The target is the acyl carrier protein from Erysipelotrichales.

Target sequence: MEYFDRIKEVLNDKLHGKELTLDSSFRDLGIDSLDLVDLVFELEEEIGVEFEDEELMSITTVKDLLTLIDKKTA

Starting nanobody, numbered sequentially along the chain: DVQLQASGGGSVQAGGSLRLSCVASQNSFKNNNGGWYRQVPGSQRERVALIAGGILAYAGSVEGRFTISRDNAKNSIYLQMNNLKPEDSAVYYCRAPNMDDYWGQGTQVTVSS

A model of the two together, with the target as the first chain:
């Protein structure tokens, strides 16, 4: 499953033309807290898991989130 | 099915406070993600306050005035609304993330000037 493309799709209207890369920081993309939480909601629903508080607090970049998804789906 | 019950609405003067509660019939708020939304008739629902893990997020219009919290033991989330303004008048809904389009009945908040 290509979760990078899903993240891009969910965030598309919020990027305002910025390019999404693995090294992109959600903060530097201009993604506010509401949009980040909505992304988490969408991913938890699609994957069928719940992320732990400690896991979410460590997320800074798109790569961090994808790494966490791989861990929860392994 | 998960049942969400929002309550705590009412009428209040501007500058007043209300506390909204949302109880789920299942462990929908465990670990615990959810949120408060509001809708004025004829408009789309807007996000008011969301919680995911330790992340609390607020709409700019309510930041500093509203506080979202959770109580996993009661399978509940809450919205403390302080310094209410007439533009906060709306039907308030709660939602858990695994609740596709189910919004329940909501609770009316009316703020008089």
């Amino acid at each position: 499953m290509e979760y990078f493309d899903r993240i891009k799709e969910v965030l598309n209207d919020k990027l305002h033309g910025k390019e999404l890369t693995l090294d992109s920081s959600f903060r530097d993309l201009g993604i506010d807290s509401l949009d980040l939480v909505d992304l988490v909601f969408e991913l938890e629903e699609e994957i069928g898991v719940e992320f732990e508080d400690e896991e979410l607090m460590s997320i800074t970049t798109v790569k961090d989130l994808l790494t966490l998804i791989d861990k929860k789906t392994a | 099915d998960v049942q969400l019950q929002a309550s705590g609405g009412g009428s209040v003067q501007a500058g007043g406070s209300l506390r909204l509660s949302c109880v789920a019939s299942q462990n929908s708020f465990k670990n615990n993600n959810g949120g408060w939304y509001r809708q004025v008739p004829g408009s789309q629902r807007e996000r008011v306050a969301l919680i995911a893990g330790g992340i609390l997020a607020y709409a700019g219009s309510v930041e500093g005035r509203f506080t979202i919290s959770r109580d996993n033991a009661k399978n509940s989330i809450y919205l403390q609304m302080n310094n209410l303004k007439p533009e906060d008048s709306a039907v308030y809904y709660c939602r858990a993330p695994n609740m596709d389009d189910y919004w329940g009945q909501g609770t009316q908040v009316t703020v008089s000037s």

All structures and binding effects described here are computed, and none has been measured.

The first step makes two binder mutations, N33K and I55L. Asn33, in CDR1, lies against target Phe41 and hydrogen-bonds to Glu44, while Ile55, in CDR2, rests on target Val37. Predicted affinity increases, and both mutations are kept. Lys33 retains Phe41, forms a salt bridge with Glu44 and hydrogen-bonds to the backbone of target Phe51, while Leu55 shifts to target Leu56. Lysine plausibly suits this spot by offering a greasy stem to the ring and a positive tip to nearby acids.

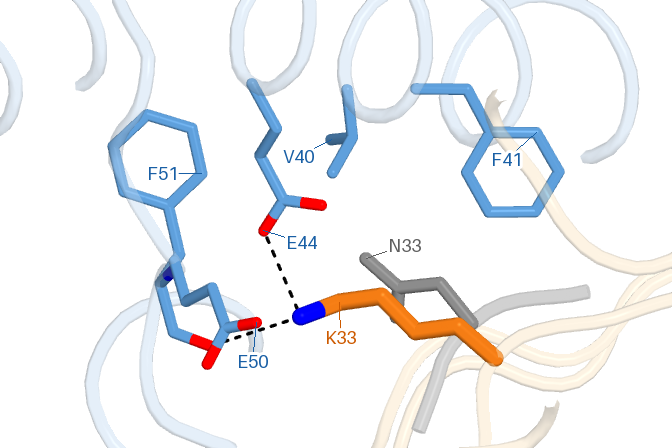
N33K near target Phe41, Glu44 and Phe51, with the old side chain gray, the new one orange and target residues blue. Dashes in these pictures mark polar contacts in a single prediction; the discussion ignores those that don't recur across predictions.

Next come A52L, G54A and N98R. Binder Ala52 only grazes target Val37, Phe41 and Leu56, Gly54 hardly reaches target Asp53 and Met57, and Asn98 in CDR3 lies against target Glu45. The modelled interface improves, so all three carry forward. Leu52 covers target Val37, Val40 and Phe41, Ala54 meets Asp53 and Met57, and Arg98 pairs with Glu45. Fuller hydrophobic packing and the salt bridge could both contribute. In this model, binder Lys33 switches its salt bridge to target Asp38.

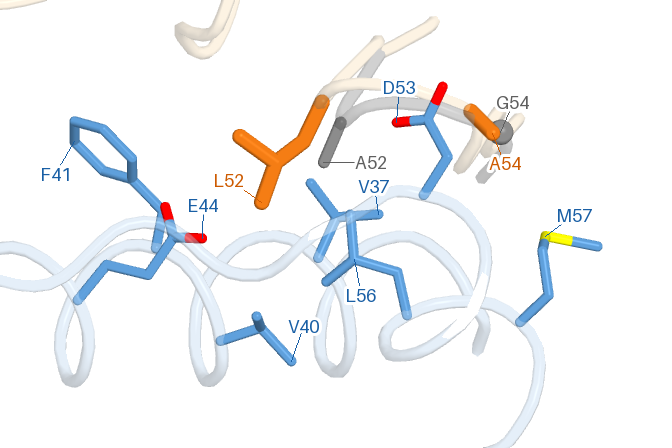
A52L and G54A with target Val37, Val40, Phe41, Asp53 and Met57.

Step 3 tries Y58F and A59P. Binder Tyr58 hydrogen-bonds through its backbone to target Ser33, and Ala59 skims target Leu34. Predicted affinity decreases sharply. Pro59 gains contact with Leu34, but Phe58 loses the hydrogen bond. Since that bond does not use the tyrosine hydroxyl, a shifted backbone is a likely cause.

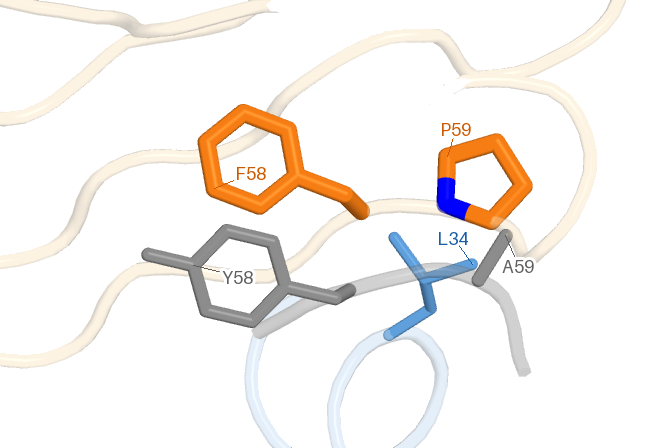
Y58F and A59P beside target Leu34.

Step 4 changes CDR1 with N31D, N32R and K33Y. Asn31 and Asn32 are only just in reach of target Glu50 and Phe41, respectively, while Lys33 contacts target Val37, Phe41 and Asp38. Predicted affinity is essentially unchanged, and the mutations are not kept. Arg32 bridges to target Glu44, Tyr33 keeps the hydrophobic contacts and hydrogen-bonds to Asp38, and Asp31 finds no lasting partner. One salt bridge may simply replace another.

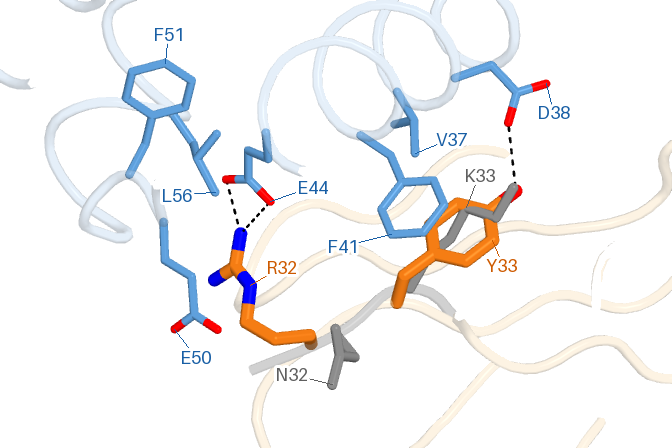
K33Y and N32R among target Val37, Asp38, Phe41, Glu44 and Glu50.

L52M and P97R follow. Binder Leu52 sits on target Val37, Val40 and Phe41, and Pro97 also touches Phe41. The modelled interface deteriorates badly. Met52 adds target Leu56 and Arg97 bridges to target Glu45, though binder Leu55 loses Val37. The contacts hardly explain so large a drop, but proline's rigidity may matter to CDR3.

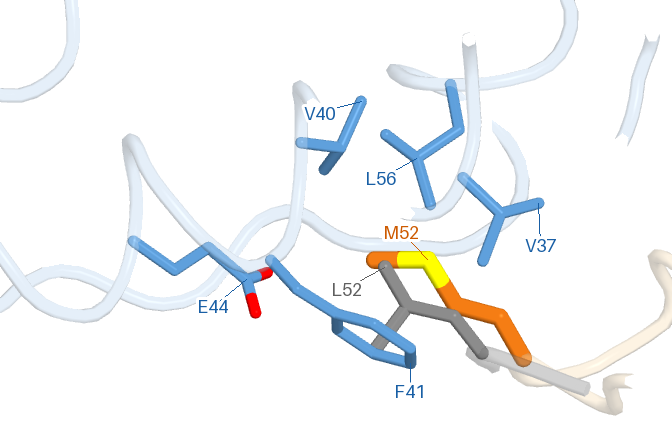
L52M against target Val37, Val40, Phe41 and Leu56.

Step 6 combines N31Q, L50A and G53R. On the binder, Asn31 grazes target Glu50, Leu50 rests on target Leu34 and Val37, and Gly53 brushes target Asp53 and Leu56. The result is a large decrease in predicted affinity. Arg53 forms a salt bridge with target Glu44, and Gln31 contributes little contact. Ala50 scarcely reaches Leu34 and Val37, and binder Leu55 loses Val37 too, so uncovering this hydrophobic surface is the likeliest cost.

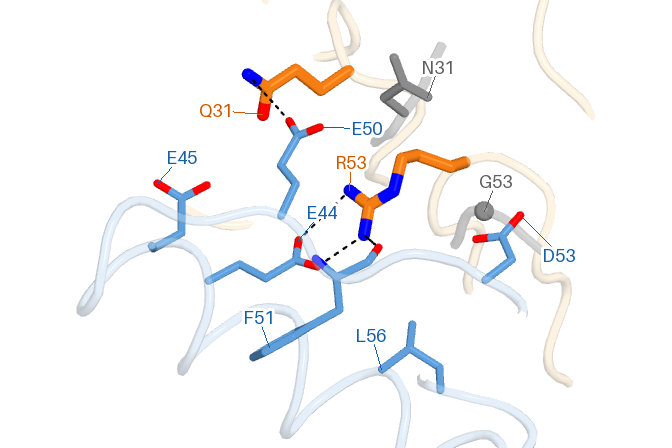
G53R and N31Q near target Glu44, Glu45, Glu50 and Phe51.

In step 7 the mutations are L52N, Y58F and R98G. They replace the leucine on target Val37, Val40 and Phe41, the tyrosine bonded to target Ser33, and the arginine paired with target Glu45. Predicted affinity decreases. Asn52 keeps Phe41 and hydrogen-bonds to target Glu44 but gives up both valines, and the Ser33 and Glu45 bonds disappear. Any of these losses could be responsible.

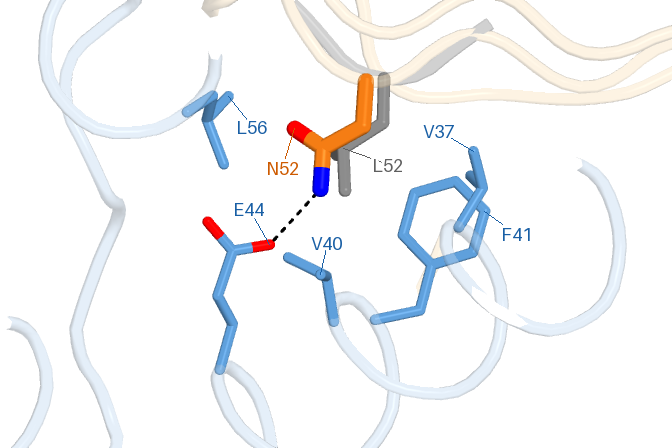
L52N with target Val37, Val40, Phe41 and Glu44.

Step 8 introduces N31V, L55T and A57D. Binder Asn31 is at the fringe of target Glu50, Leu55 contacts target Val37 and Leu56, and Ala57 nestles against target Ser33, Leu34 and Val37. The modelled interface deteriorates severely, with no reliable placement of the binder. Possibly aspartate is unwelcome in a snug, largely nonpolar spot on an acidic protein, and threonine covers less than leucine.

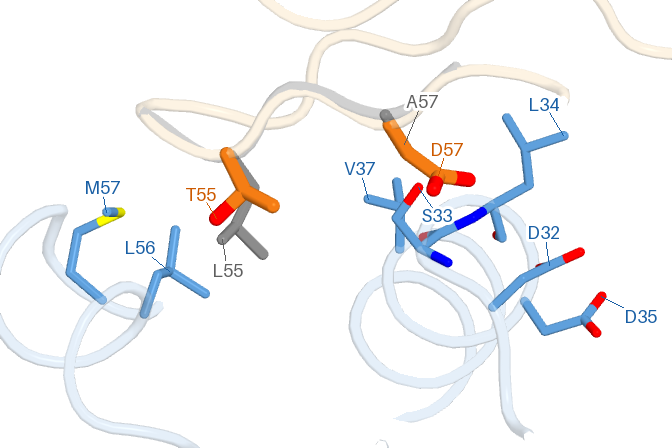
L55T and A57D, laid onto the earlier design's pose, near target Ser33, Leu34, Val37 and Leu56.

Then come A57V and Y58W, at the alanine facing target Ser33, Leu34 and Val37 and the tyrosine bonded to Ser33. Predicted affinity decreases steeply. The binding geometry is too uncertain to assign contacts, but both residues are larger and may crowd a close approach of the backbones.

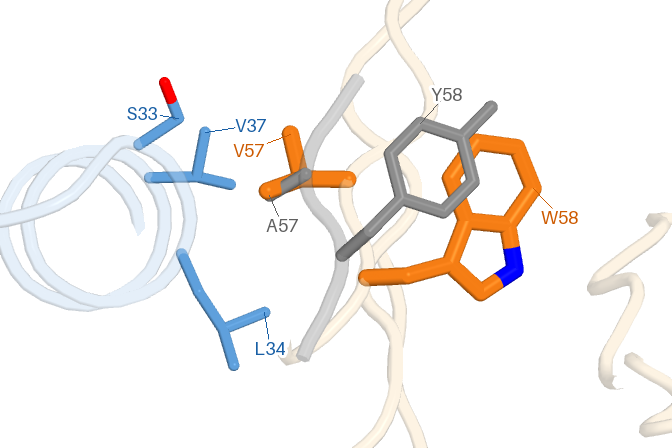
A57V and Y58W by target Ser33, Leu34 and Val37.

Step 10 tests G53N, A57V and Y58L. Binder Gly53 lightly touches target Asp53 and Leu56, while Ala57 and Tyr58 meet the target around Ser33. Here the modelled interface deteriorates greatly and again has no dependable arrangement. Val57 is shared with the previous step, which makes its branched side chain a suspect, although Tyr58 is replaced both times too.

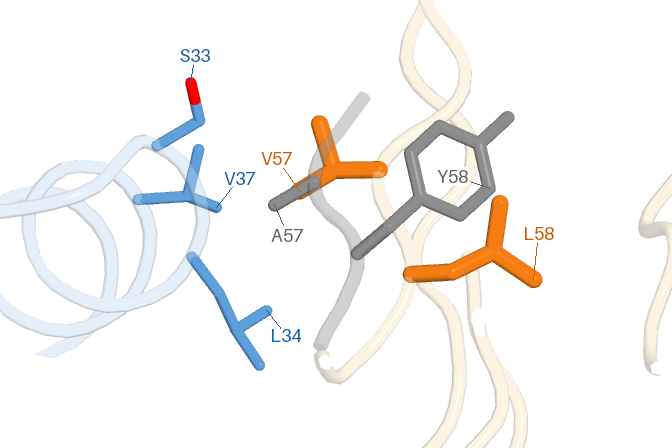
A57V and Y58L next to target Ser33, Leu34 and Val37.

L52Y and P97L alter two binder residues touching target Phe41, with Leu52 also covering Val37 and Val40. A decrease in predicted affinity follows. Tyr52 reaches target Leu56 and hydrogen-bonds to Glu44 but leaves Val37, while Leu97 keeps Phe41. The ring may fit less well than leucine, or CDR3 may miss its proline.

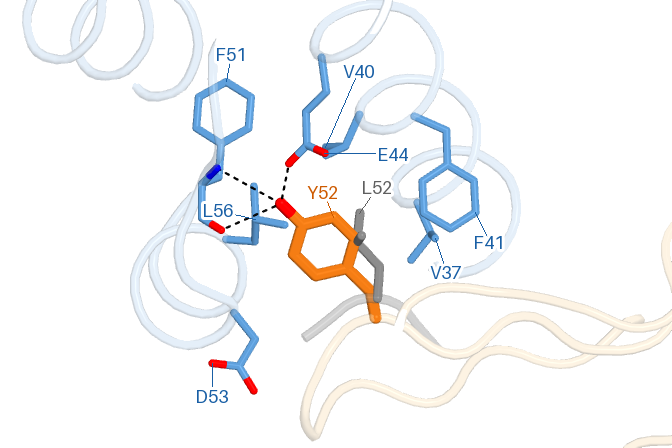
L52Y among target Val37, Val40, Phe41, Glu44 and Leu56.

Step 12 brings N32Y, K33R and L52F. Binder Asn32 skims target Phe41, Lys33 spans target Val37, Phe41 and Asp38, and Leu52 covers Val37, Val40 and Phe41. The modelled interface deteriorates markedly. Tyr32 has no consistent contact, Phe52 touches more of the target, and Arg33 turns toward target Glu44 and Phe51. Arginine keeps the charge but abandons lysine's hydrophobic contacts, which may be part of the cost.

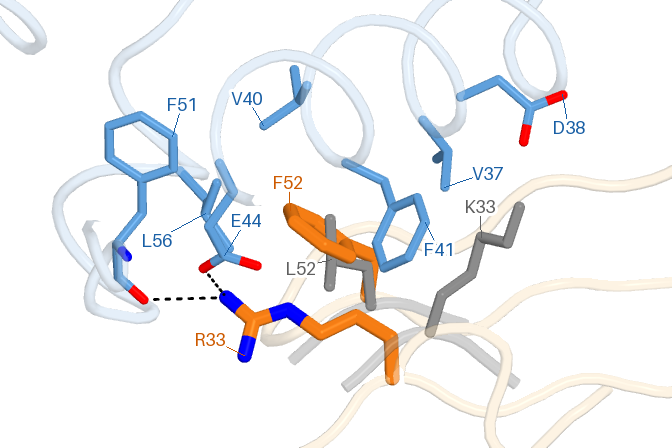
L52F and K33R with target Val37, Asp38, Phe41 and Glu44.

The next pair is L50F and Y58R. Binder Leu50 lies on target Leu34 and Val37, and Tyr58 bonds to target Ser33. Predicted affinity decreases by a wide margin, and the complex cannot be modelled with confidence. Phenylalanine may be too bulky here, though the loss of Tyr58 could equally be responsible.

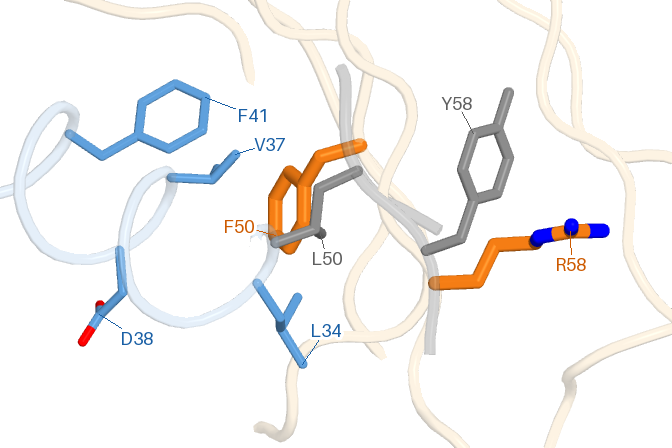
L50F and Y58R near target Leu34, Val37, Asp38 and Phe41.

Step 14 applies L52K, L55W and Y58T. The two binder leucines together cover target Val37, Val40, Phe41 and Leu56, and Tyr58 holds target Ser33. The modelled interface deteriorates. Lys52 bridges to target Glu44 and Glu50, and Trp55 spreads onto target Leu36 and Val40, but Thr58 loses the Ser33 bond. The added contacts apparently fail to offset that loss or the removal of the leucines.

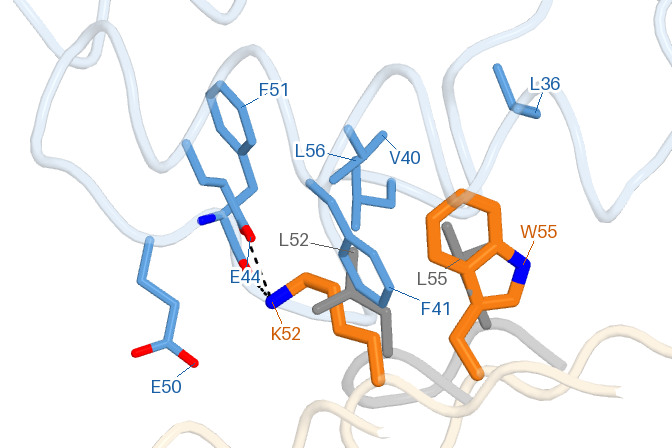
L52K and L55W against target Leu36, Val40, Glu44, Glu50 and Leu56.

Step 15 makes N31R, G53R and A57G. Binder Asn31 grazes target Glu50, Gly53 brushes target Asp53 and Leu56, and Ala57 sits against target Ser33, Leu34 and Val37. Predicted affinity increases, making this the best design so far. Arg31 pairs with Glu50, while Arg53 pairs with target Glu44, lies along Glu50 and Leu56, and hydrogen-bonds to the backbone of target Phe51. Gly57 makes little contact, but binder Leu55 now also reaches target Leu36 and Val40. The arginines probably suit the acidic patch, and glycine may let CDR2 settle differently. G53R also appeared in step 6, suggesting that its companions caused the decrease there.

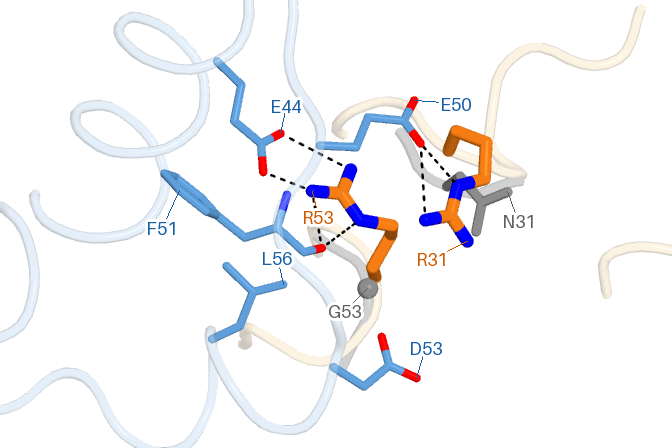
G53R and N31R with target Glu44, Glu50, Phe51 and Leu56.

On this new background, step 16 tries K33P and L56I. Binder Lys33 contacts target Val37, Phe41 and Asp38, whereas binder Leu56 only skims target Ser33 and Val37. Predicted affinity decreases. Ile56 remains peripheral and Pro33 keeps only Phe41, so losing lysine's reach and charge is the likelier cause.

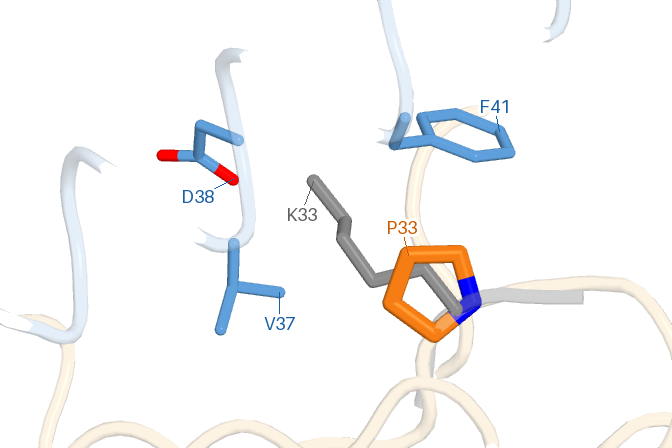
K33P beside target Val37, Asp38 and Phe41.

K33R and L55F come next, replacing that same lysine and the binder leucine on target Leu36, Val37, Val40 and Leu56. The modelled interface deteriorates sharply. Arg33 retains only target Phe41. Phe55 keeps leucine's partners, but binder Arg53 loses target Leu56 and Ala54 loses target Met57, suggesting that the ring displaces its neighbours.

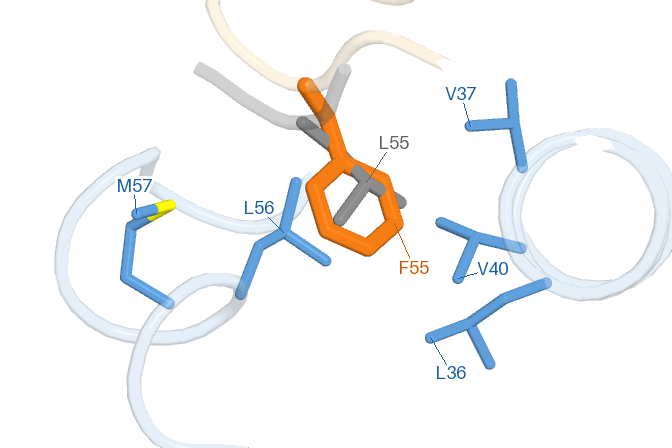
L55F among target Leu36, Val37, Val40, Leu56 and Met57.

Step 18 combines L52Q, L55I and Y58L. Binder Leu52 now rests on target Val40 and Phe41, Leu55 fills the adjoining hydrophobic patch, and Tyr58 bonds to target Ser33. There is a steep decrease in predicted affinity, with no trustworthy binding mode. Added polarity at 52, different branching at 55 and the missing tyrosine are all plausible causes.

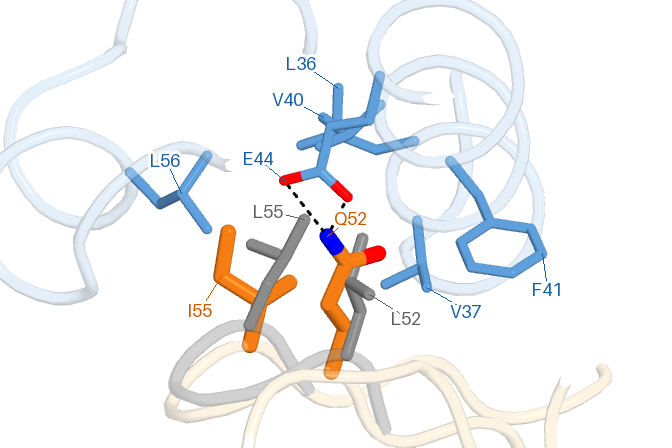
L52Q and L55I near target Leu36, Val37, Val40, Phe41 and Leu56.

Step 19 pairs L55F with G57T. Binder Leu55 covers target Leu36, Val37, Val40 and Leu56, and Gly57 lightly touches target Ser33, Leu34 and Val37. The modelled interface deteriorates greatly. Thr57 presses against those residues and hydrogen-bonds to the Leu34 backbone, but Phe55 slides to target Leu56 and Met57, and binder Lys33 trades Asp38 for Glu44. The extra bulk seems to push CDR2 out of position.

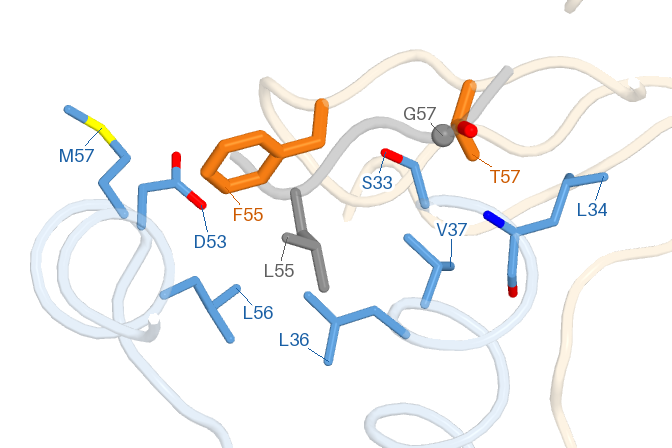
L55F and G57T with target Ser33, Leu34, Val37, Leu56 and Met57.

The best design overall comes from step 15 and carries N31R, N33K, A52L, G53R, G54A, I55L, A57G and N98R. Its predicted affinity is far higher than that of the starting nanobody, although confidence in the modelled interface is only moderate.

Final sequence: DVQLQASGGGSVQAGGSLRLSCVASQNSFKRNKGGWYRQVPGSQRERVALILRALLGYAGSVEGRFTISRDNAKNSIYLQMNNLKPEDSAVYYCRAPRMDDYWGQGTQVTVSS

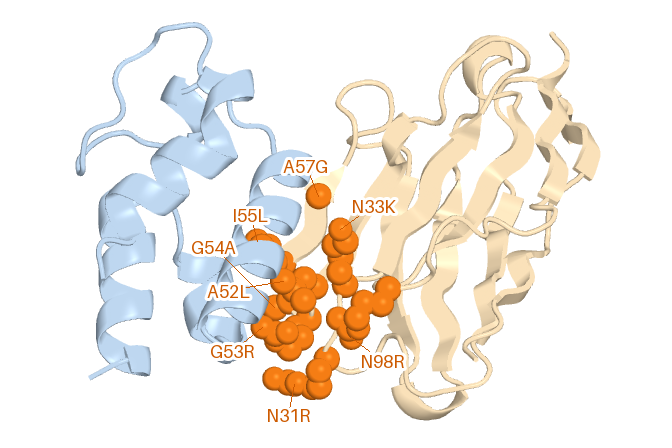
The final complex, with the target pale blue, the binder pale orange and side chains that differ from the start as orange spheres.

For this target, the predictions favor a hydrophobic centre bordered by positive charge. Leucines at binder positions 50, 52 and 55 cover target Leu34, Leu36, Val37, Val40, Phe41 and Leu56, helped by Pro97 on Phe41 and Ala54 on target Met57. Around them, binder Arg31 pairs with target Glu50, Lys33 with Asp38, Arg53 with Glu44, Arg98 with Glu45, and framework Arg47 with Asp35 and Asp38. Near target Ser33, the models prefer glycine or alanine at binder position 57, followed by Tyr58 with its backbone hydrogen bond.

The predictions argue against swapping the central leucines for aromatic, polar or smaller residues, enlarging position 57, replacing Tyr58 or Pro97, and putting arginine or proline at 33. Because every step changes several residues, these preferences are inferred from combinations. Extra salt bridges or contacts do not by themselves raise predicted affinity, and they appear most useful when the leucine core and the approach to target Ser33 stay intact.